User: A tryptophan on a helix, with arginines and aspartates nearby, marks this site on a RelE/ParE family toxin from Planctomycetia. I have the toxin and a nanobody against it.

Target: MSRLTLARGVRGDLRGIWRYIGIENQNPDAADREIDRITAAFGVLAREPLLGQAREDLASGVRSFVVGSYIVLYALQEHGVRVVQVVHSARDIQATFRRP

Starting nanobody: QVQLQESGGGLVQAGGSLRLSCAASGRTDDIRKMGWFRQAPGKEREFVAAIYSRGGITKYVDSVKGRFTISRDNSKNTVYLEMNSLKPEDTAVYYCGARTLLAGVVSPGDRAYYWGQGTQVTVSS

Backbone model:
């Protein structure tokens, strides 16, 4: 059985994304859809951990996976993945990456 | 692991008013929105109203606009449905629902939605 865990800041990342789309852009339905797409991808990655791109430039064992305008940063676990961060693809990932 | 408890249902004459309450407990900081659904005998459960946890955004089904108002008490994790100008067709079991941020992501037992037990609203003509 594959495992999925979330690093401490990930829930905050998701709430911030929802706030940006739903409140600041006044589109709560789009915000709901985007969060659902992102969190569905967590499940996909837990089942197929190697789908993302290796990002050893960020940290050992880190991988990235694109979901629409967002990037899921995650690390491999014994039986699945640990999601480390979710960032907008336009952000400077090197500057915003939270080192594990 | 959210628990929802409805209250405030009852019998009322057409044209009357009722106020439903839904108290949330457990992991409430994961709640993205809360709302009310209703199910009349022999019918599918239908959406009534929702309120998002952030920004106070509300949504209503057309048949209740202008008559029902959803609101929340941020300090009590409680959502209210003020129902005015009630009609016999509003008769149903009203369920409180909560949509979570992490829809089953962390464990197989987590749910996208949690539901209360329901409270009966009966509007007599």
């Amino acid at each position: 059985m594959s495992r999925l865990t979330l690093a401490r800041g990930v829930r905050g990342d998701l709430r911030g994304i929802w706030r940006y789309i739903g409140i600041e852009n006044q589109n709560p339905d789009a915000a709901d859809r985007e969060i659902d797409r992102i969190t569905a991808a967590f499940g996909v990655l837990a089942r197929e951990p190697l789908l993302g791109q290796a990002r050893e430039d960020l940290a050992s064992g880190v991988r990235s996976f694109v979901v629409g305008s967002y990037i899921v940063l995650y690390a491999l676990q014994e039986h699945g993945v640990r999601v480390v961060q979710v960032v907008h693809s336009a952000r400077d990932i090197q500057a915003t990456f939270r080192r594990p | 692991q959210v628990q929802l408890q409805e209250s405030g249902g009852g019998l009322v004459q057409a044209g009357g008013s009722l106020r439903l309450s839904c108290a949330a407990s457990g992991r409430t900081d994961d709640i993205r929105k809360m709302g009310w659904f209703r199910q009349a005998p022999g019918k599918e459960r239908e959406f009534v109203a929702a309120i998002y946890s952030r920004g106070g955004i509300t949504k209503y089904v057309d048949s209740v606009k202008g008559r029902f108002t959803i609101s929340r008490d941020n300090s009590k994790n409680t959502v209210y449905l003020e129902m005015n100008s009630l009609k016999p067709e509003d008769t149903a079991v009203y369920y409180c629902g909560a949509r979570t941020l992490l829809a089953g992501v962390v464990s197989p037992g987590d749910r996208a939605y949690y539901w209360g037990q329901g409270t009966q609203v009966t509007v007599s003509s």

How do they meet?

Reply: The binder's Arg32 and Tyr52 lie against that tryptophan, the target's Trp18. The binder's CDR3 loop reaches a greasy patch around the target's Leu4 and Leu6. Numbering is sequential along each chain, not by an antibody scheme. All structures and binding effects here are computed, not measured, and may be mistaken.

User: Each trial alters the running best, at first the starting nanobody. What does R99N do?

Reply: Predicted affinity decreases. The binder's Arg99, in CDR3, forms a salt bridge with the target's Asp36. Asparagine is shorter and uncharged, so it probably cannot replace that link, and the variant has no reliable pose.

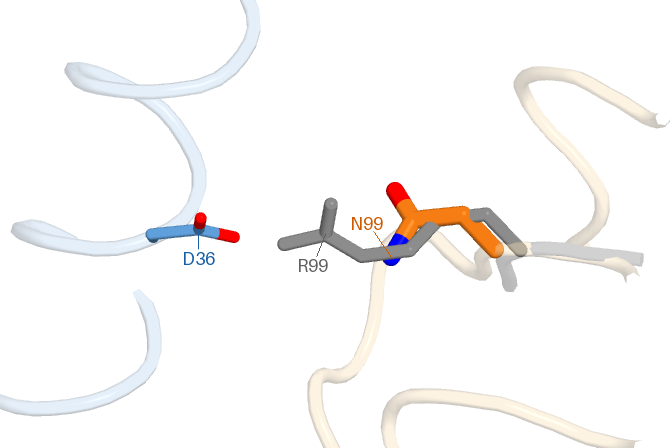
R99N near the target's Asp36, with the old side chain gray, the new one orange and target residues blue. The close-ups each come from a single predicted structure, whose polar contacts are dashed; the text follows the consensus of the predictions, so the two can differ.

User: What about K33L, K59N and L101N together?

Reply: The combination is predicted to be deleterious. The binder's Lys33 and Lys59 pair with the target's Asp32 and Asp29 respectively, while its Leu101 rests against the target's Arg11, Leu14 and Arg15. The substitutions remove both charges and make a greasy side chain polar. Any could matter, and the new placement is uncertain.

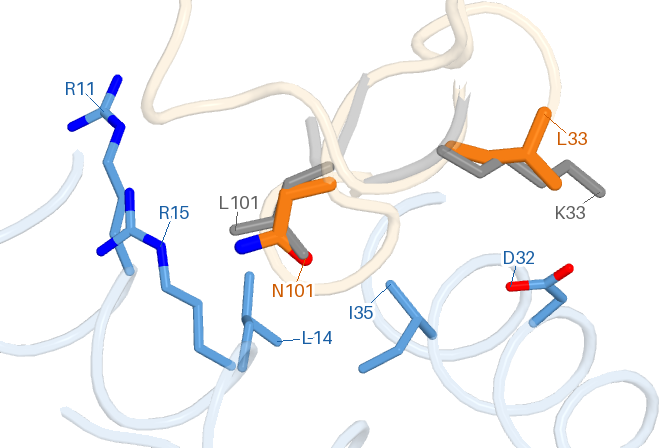
L101N and K33L laid onto the earlier pose, near the target's Arg11, Leu14, Arg15 and Asp32.

User: And R32I, Y52R and I57V?

Reply: Predicted binding is reduced. In CDR1, the binder's Arg32 lies along the target's Trp18 and Ile35 and forms salt bridges with Asp32 and Asp36. In CDR2, Tyr52 meets the target's Trp18, Pro28 and Asp32, and Ile57 touches Pro28. With no trustworthy pose for the variant, the loss cannot be traced to one substitution.

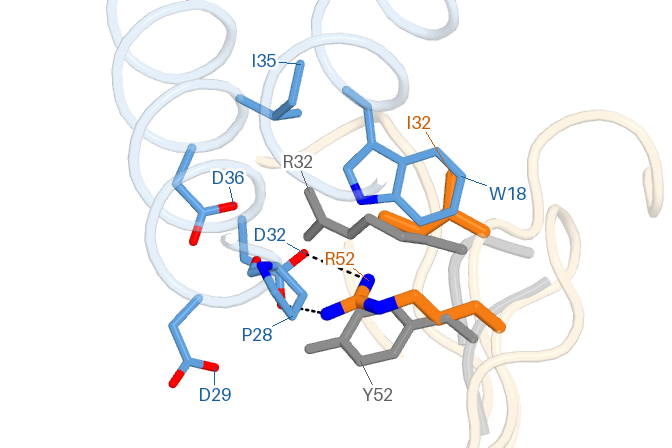
Y52R and R32I around the target's Trp18, Pro28, Asp32 and Asp36.

User: What happens with P108T?

Reply: It is predicted to be beneficial. The binder's Pro108, in CDR3, has no lasting target contact, whereas threonine settles against the target's Leu6, perhaps helped by a freer backbone. The binder's Arg32 also gains a hydrogen bond to the backbone of the target's Asp32, although Tyr52 loses its packing against that aspartate and Leu101 leaves the target's Arg11. This becomes the running best.

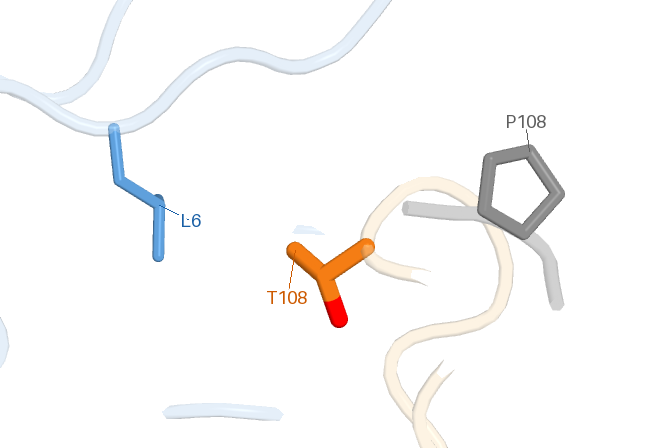
P108T beside the target's Leu6, with the old binder laid onto the new pose.

User: How does S107G fare next door?

Reply: Predicted binding is essentially unchanged. The binder's Ser107 hydrogen-bonds to the backbone of the target's Leu4, which glycine only grazes. That bond seems to contribute little, and serine stays.

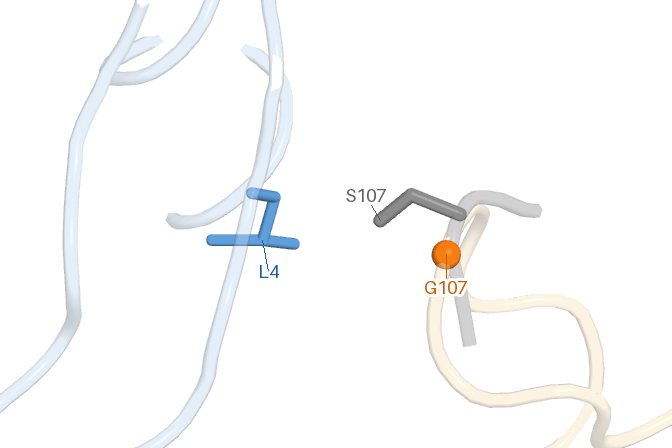
S107G beside the target's Leu4.

User: What about R99W, L101G and L102F?

Reply: Predicted affinity decreases sharply. The substitutions remove the charge facing the target's Asp36, strip away the side chain touching its Leu14 and Arg15, and put a bulkier ring where the binder's Leu102 meets the target's Leu6 and Arg11. No dependable pose emerges, so their separate costs are unknown.

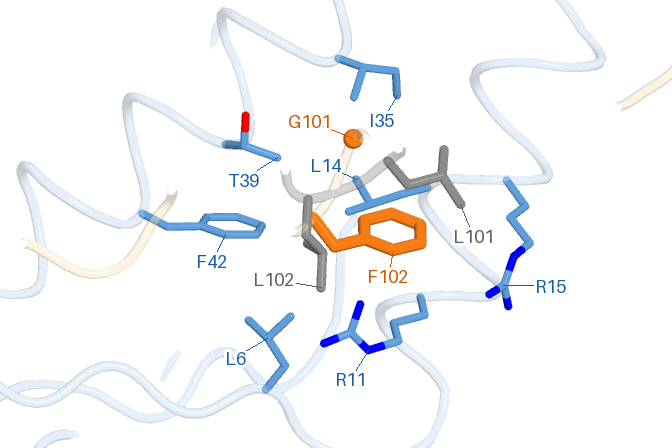
L102F and L101G near the target's Leu6, Arg11, Leu14 and Arg15.

User: What do R32Y, R54F and A103R do together?

Reply: They are predicted to be deleterious. The binder's Tyr32 keeps contact with the target's Trp18 but loses the salt bridges to Asp32 and Asp36. The binder's Phe54 lies against the target's Trp18, Arg19 and Ile23, removing a positive charge near Arg15, but the new Arg103 brings one close to the target's Arg11. The binder's Leu102 and Val105 also lose contacts. These costs may outweigh anything the phenylalanine offers.

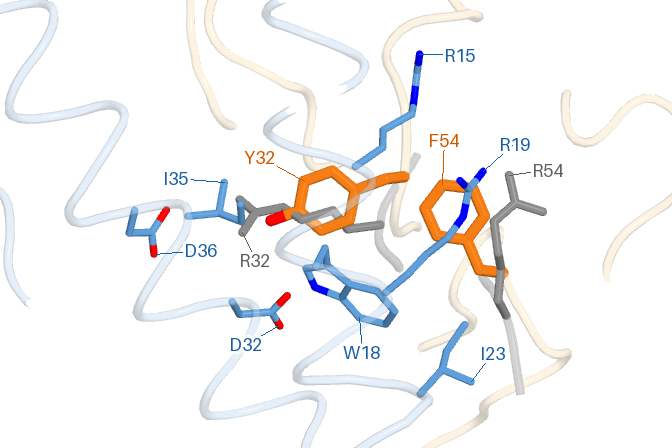
R32Y and R54F among the target's Arg15, Trp18, Arg19, Asp32 and Asp36.

User: And Y52Q alone?

Reply: Predicted binding is reduced. In the running best, the binder's Tyr52 rests against the target's Trp18 and Pro28 and hydrogen-bonds to its Asp29. Glutamine keeps the proline contact and bonds to the target's Asp29 and Asp32, but loses Trp18. Polar links apparently do not make up for a ring against the tryptophan.

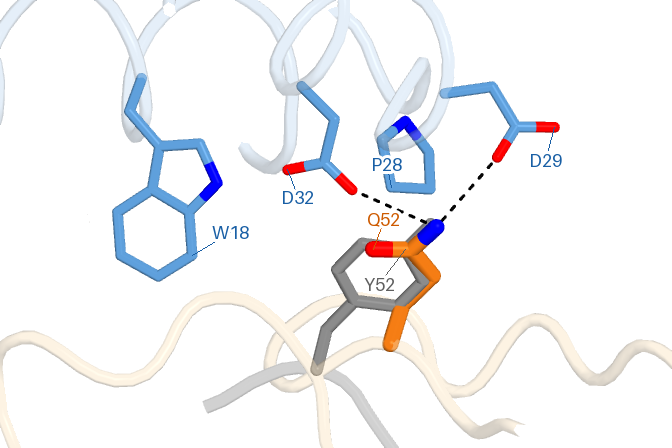
Y52Q near the target's Trp18, Pro28, Asp29 and Asp32.

User: How does R99L compare?

Reply: It is predicted to be strongly deleterious, and the binder's position becomes uncertain. Leucine cannot form a salt bridge with the target's Asp36. The asparagine and tryptophan tried here also lack a positive charge, which suggests that the charge matters.

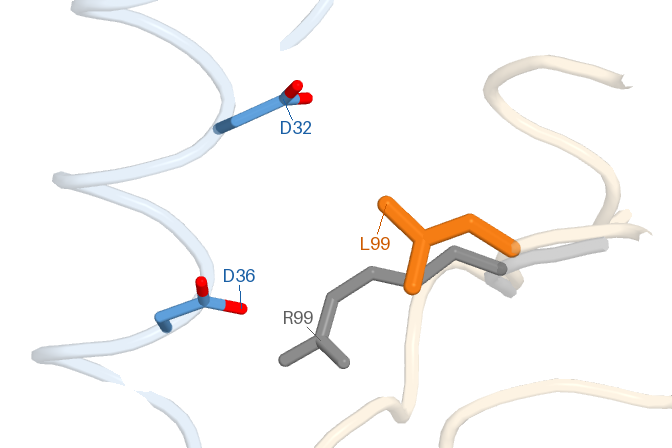
R99L near the target's Asp32 and Asp36.

User: What does R54M do?

Reply: Predicted affinity increases greatly. The binder's Arg54, in CDR2, touches the target's Ile23 but sits near the like charge of its Arg15. Methionine nestles against the target's Arg15, Trp18 and Arg19. A flexible, uncharged chain plausibly relieves repulsion while fitting the ring and the arginines' hydrocarbon stems. Elsewhere, the binder's Tyr52 and Leu101 regain their lost packing, while other contacts lapse, including Arg32 against the target's Trp18. The running best now carries R54M and P108T.

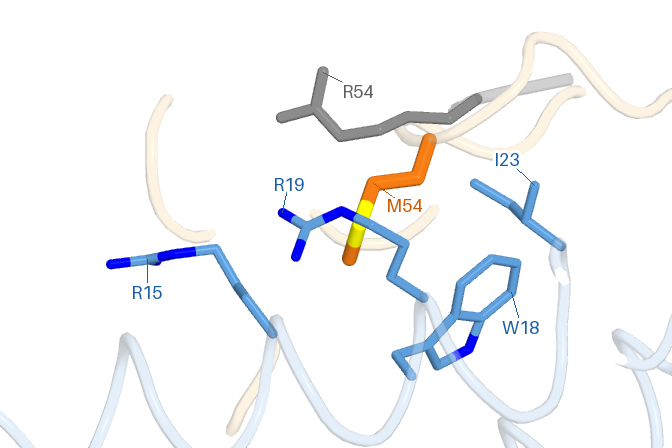
R54M among the target's Arg15, Trp18, Arg19 and Ile23.

User: What about D29S, Y52S and S107G?

Reply: Predicted binding is reduced. The binder's Ser29 gains hydrogen bonds to the target's Arg15, but Ser52 only brushes Trp18 and gives up the tyrosine's contacts with the target's Pro28 and Asp32. The binder's Gly107 hardly reaches the target's Leu4, and Arg99 loses its salt bridge. Since S107G looks neutral in an earlier design, the missing ring is a likely cause, though it is not isolated.

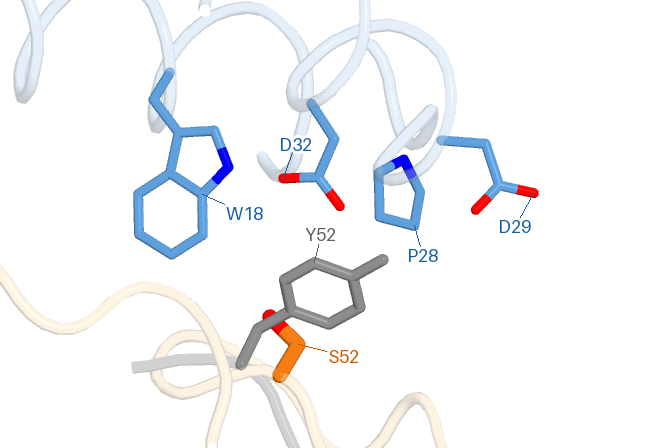
Y52S near the target's Trp18, Pro28, Asp29 and Asp32.

User: And M54P?

Reply: A large decrease in affinity is predicted. Proline still touches the target's Trp18 and Arg19, trading Arg15 for Ile23, while the binder's Tyr52 and Leu101 lose some packing. The contacts hardly explain so large a drop, but proline may strain the loop. Being uncharged seems insufficient here.

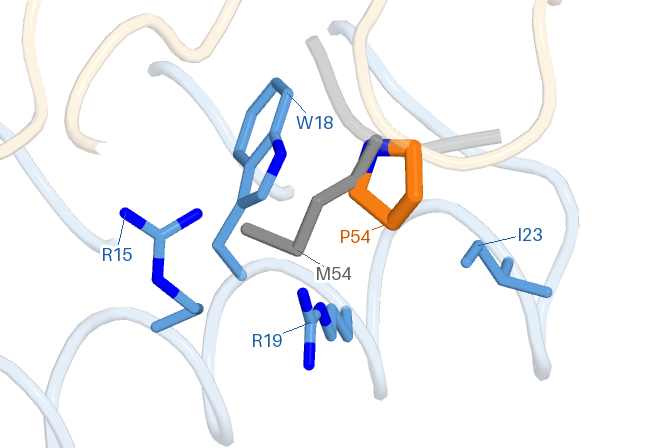
M54P near the target's Arg15, Trp18, Arg19 and Ile23.

User: What does D29S do by itself?

Reply: The substitution is predicted to be neutral. The binder's Asp29, in CDR1, only skims the target's Arg15, and serine makes a backbone hydrogen bond to it. Such a bond needs no particular side chain, which may explain the tolerance. The running best stays as it is.

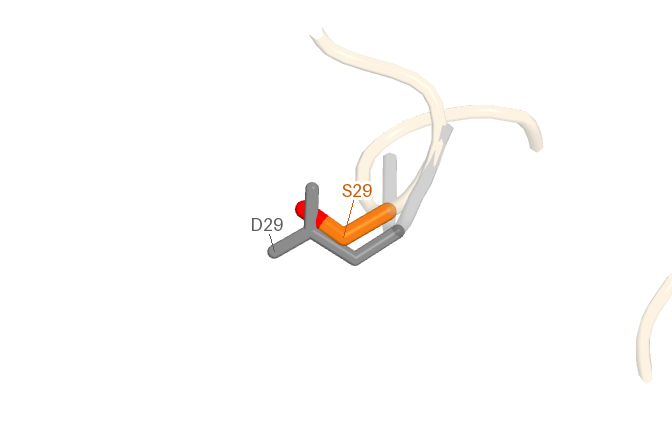
D29S, with no target residue close enough to be drawn.

User: What if D29S comes with V105Y and Y113D?

Reply: Predicted binding is improved. In CDR3, the binder's Val105 touches only the target's Thr39, whereas tyrosine spreads across Leu4, Thr39, Phe42 and Gly43. The binder's Gly104 gains a backbone hydrogen bond to that threonine, and Arg32 returns to the target's Trp18, though Ser107 leaves Leu4. The binder's Ser29 again bonds to the target's Arg15, and position 113 has no stable contact before or after. The broader aromatic contact is a plausible cause, but V105Y is not tested alone. All three substitutions join the running best.

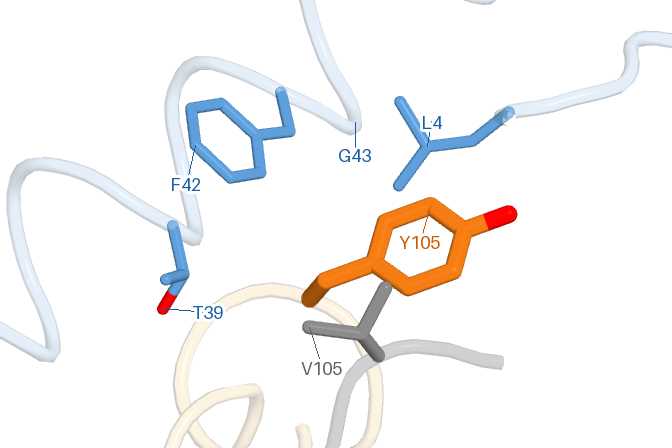
V105Y among the target's Leu4, Thr39, Phe42 and Gly43.

User: How do Y52S, R111G and A112Y fare?

Reply: Predicted affinity decreases steeply. The binder's Ser52 merely grazes the target's Asp29, abandoning Trp18, Pro28 and Asp32. The binder's Arg32 loses its salt bridge to the target's Asp36, and new contacts from the binder's Ser53 and Met54 apparently do not compensate. Positions 111 and 112 have no persistent target contact in either form, though they could affect the shape of CDR3.

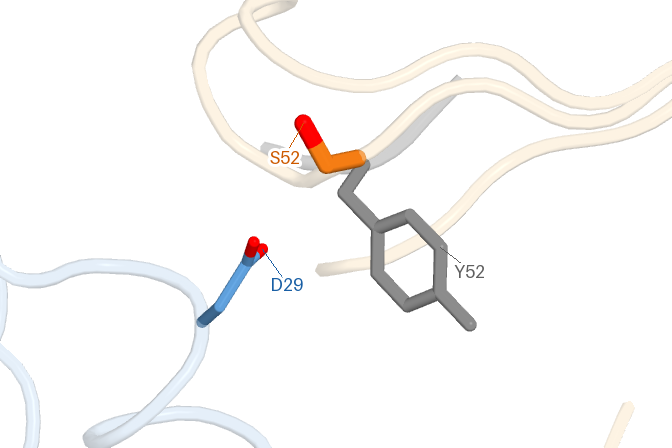
Y52S near the target's Asp29, with the old binder laid onto the new pose.

User: What about R32M?

Reply: It is predicted to be deleterious. Methionine keeps contact with the target's Trp18, but loses Ile35, the hydrogen bond to the backbone of Asp32 and the salt bridges to Asp32 and Asp36. It seems to mimic arginine's stem without supplying its charged tip.

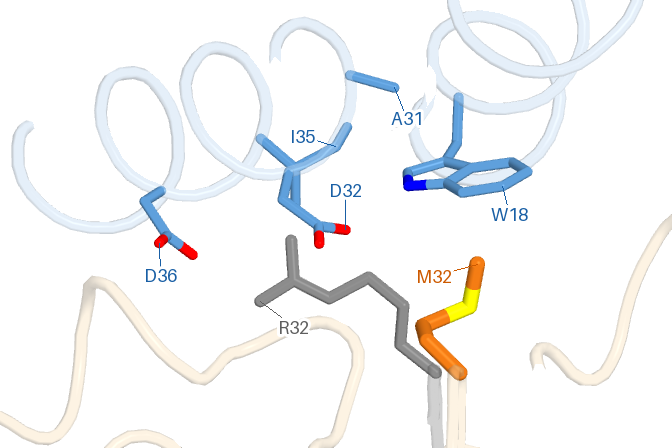
R32M near the target's Trp18, Asp32, Ile35 and Asp36.

User: And R32I on its own?

Reply: Predicted binding is reduced. Short, branched isoleucine scarcely reaches the target's Trp18 and makes none of arginine's polar links. Along with the methionine and tyrosine variants, this suggests that the position needs both reach and positive charge.

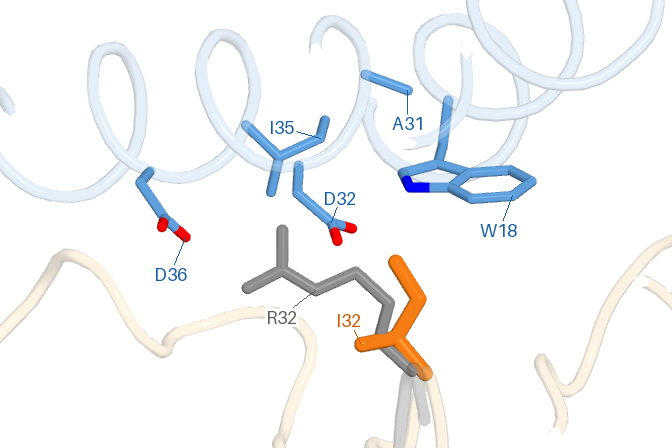
R32I near the target's Trp18, Asp32, Ile35 and Asp36.

User: What does Y52M do?

Reply: Predicted affinity decreases markedly. Methionine retains the target's Pro28 but loses Trp18 and Asp32, and the binder's Arg32 also loses packing against that aspartate. A greasy chain apparently cannot replace tyrosine's flat ring and hydroxyl.

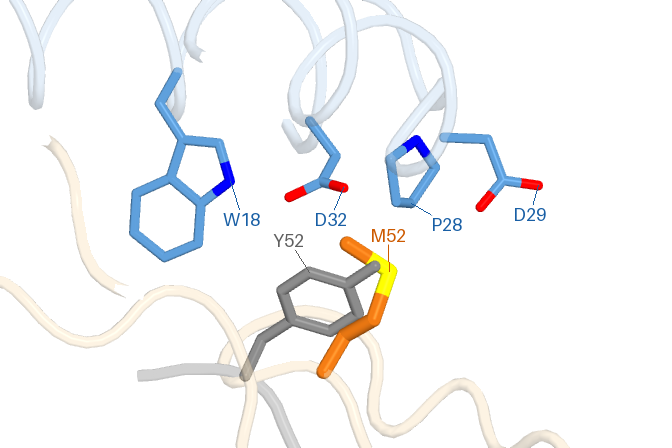
Y52M near the target's Trp18, Pro28, Asp29 and Asp32.

User: Which design is best overall?

Reply: The one carrying D29S, R54M, V105Y, P108T and Y113D. Its predicted binding is greatly improved over the start, and its interface is modelled with confidence.

Final nanobody: QVQLQESGGGLVQAGGSLRLSCAASGRTSDIRKMGWFRQAPGKEREFVAAIYSMGGITKYVDSVKGRFTISRDNSKNTVYLEMNSLKPEDTAVYYCGARTLLAGYVSTGDRADYWGQGTQVTVSS

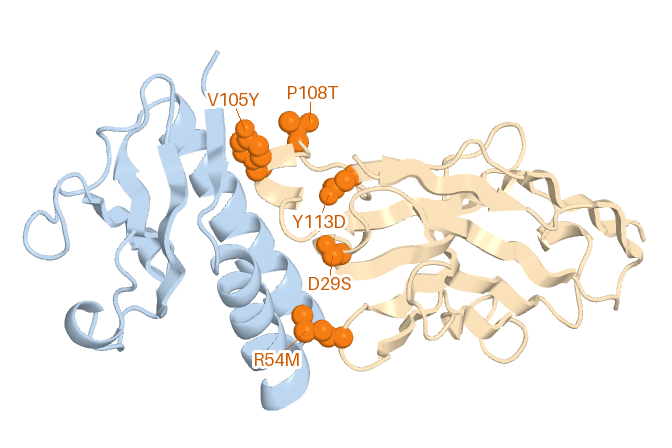
The final complex, with the target pale blue, the binder pale orange and side chains that differ from the start as orange spheres.

User: What does this target want from a binder?

Reply: The predictions favor positive charge facing the target's Asp32 and Asp36, especially from arginines at binder positions 32 and 99. The binder's Lys33 and Lys59 add salt bridges, but are never tested singly.

Around the target's Trp18, they favor tyrosine at binder position 52, offering both a ring and a hydrogen bond, and flexible, uncharged methionine at 54, beside the target's Arg15 and Arg19.

In CDR3, the favored design keeps leucines at 101 and 102 against the target's Leu14, Leu6 and Phe42, with tyrosine at 105 covering its Leu4 and Thr39, although evidence for these comes from combined substitutions. Threonine is favored over proline at binder position 108, while 29 and 107 appear tolerant.

The predictions argue against removing the charge at binder positions 32 or 99, giving up the tyrosine at 52, placing proline at 54, or pointing positive side chains toward the target's arginines.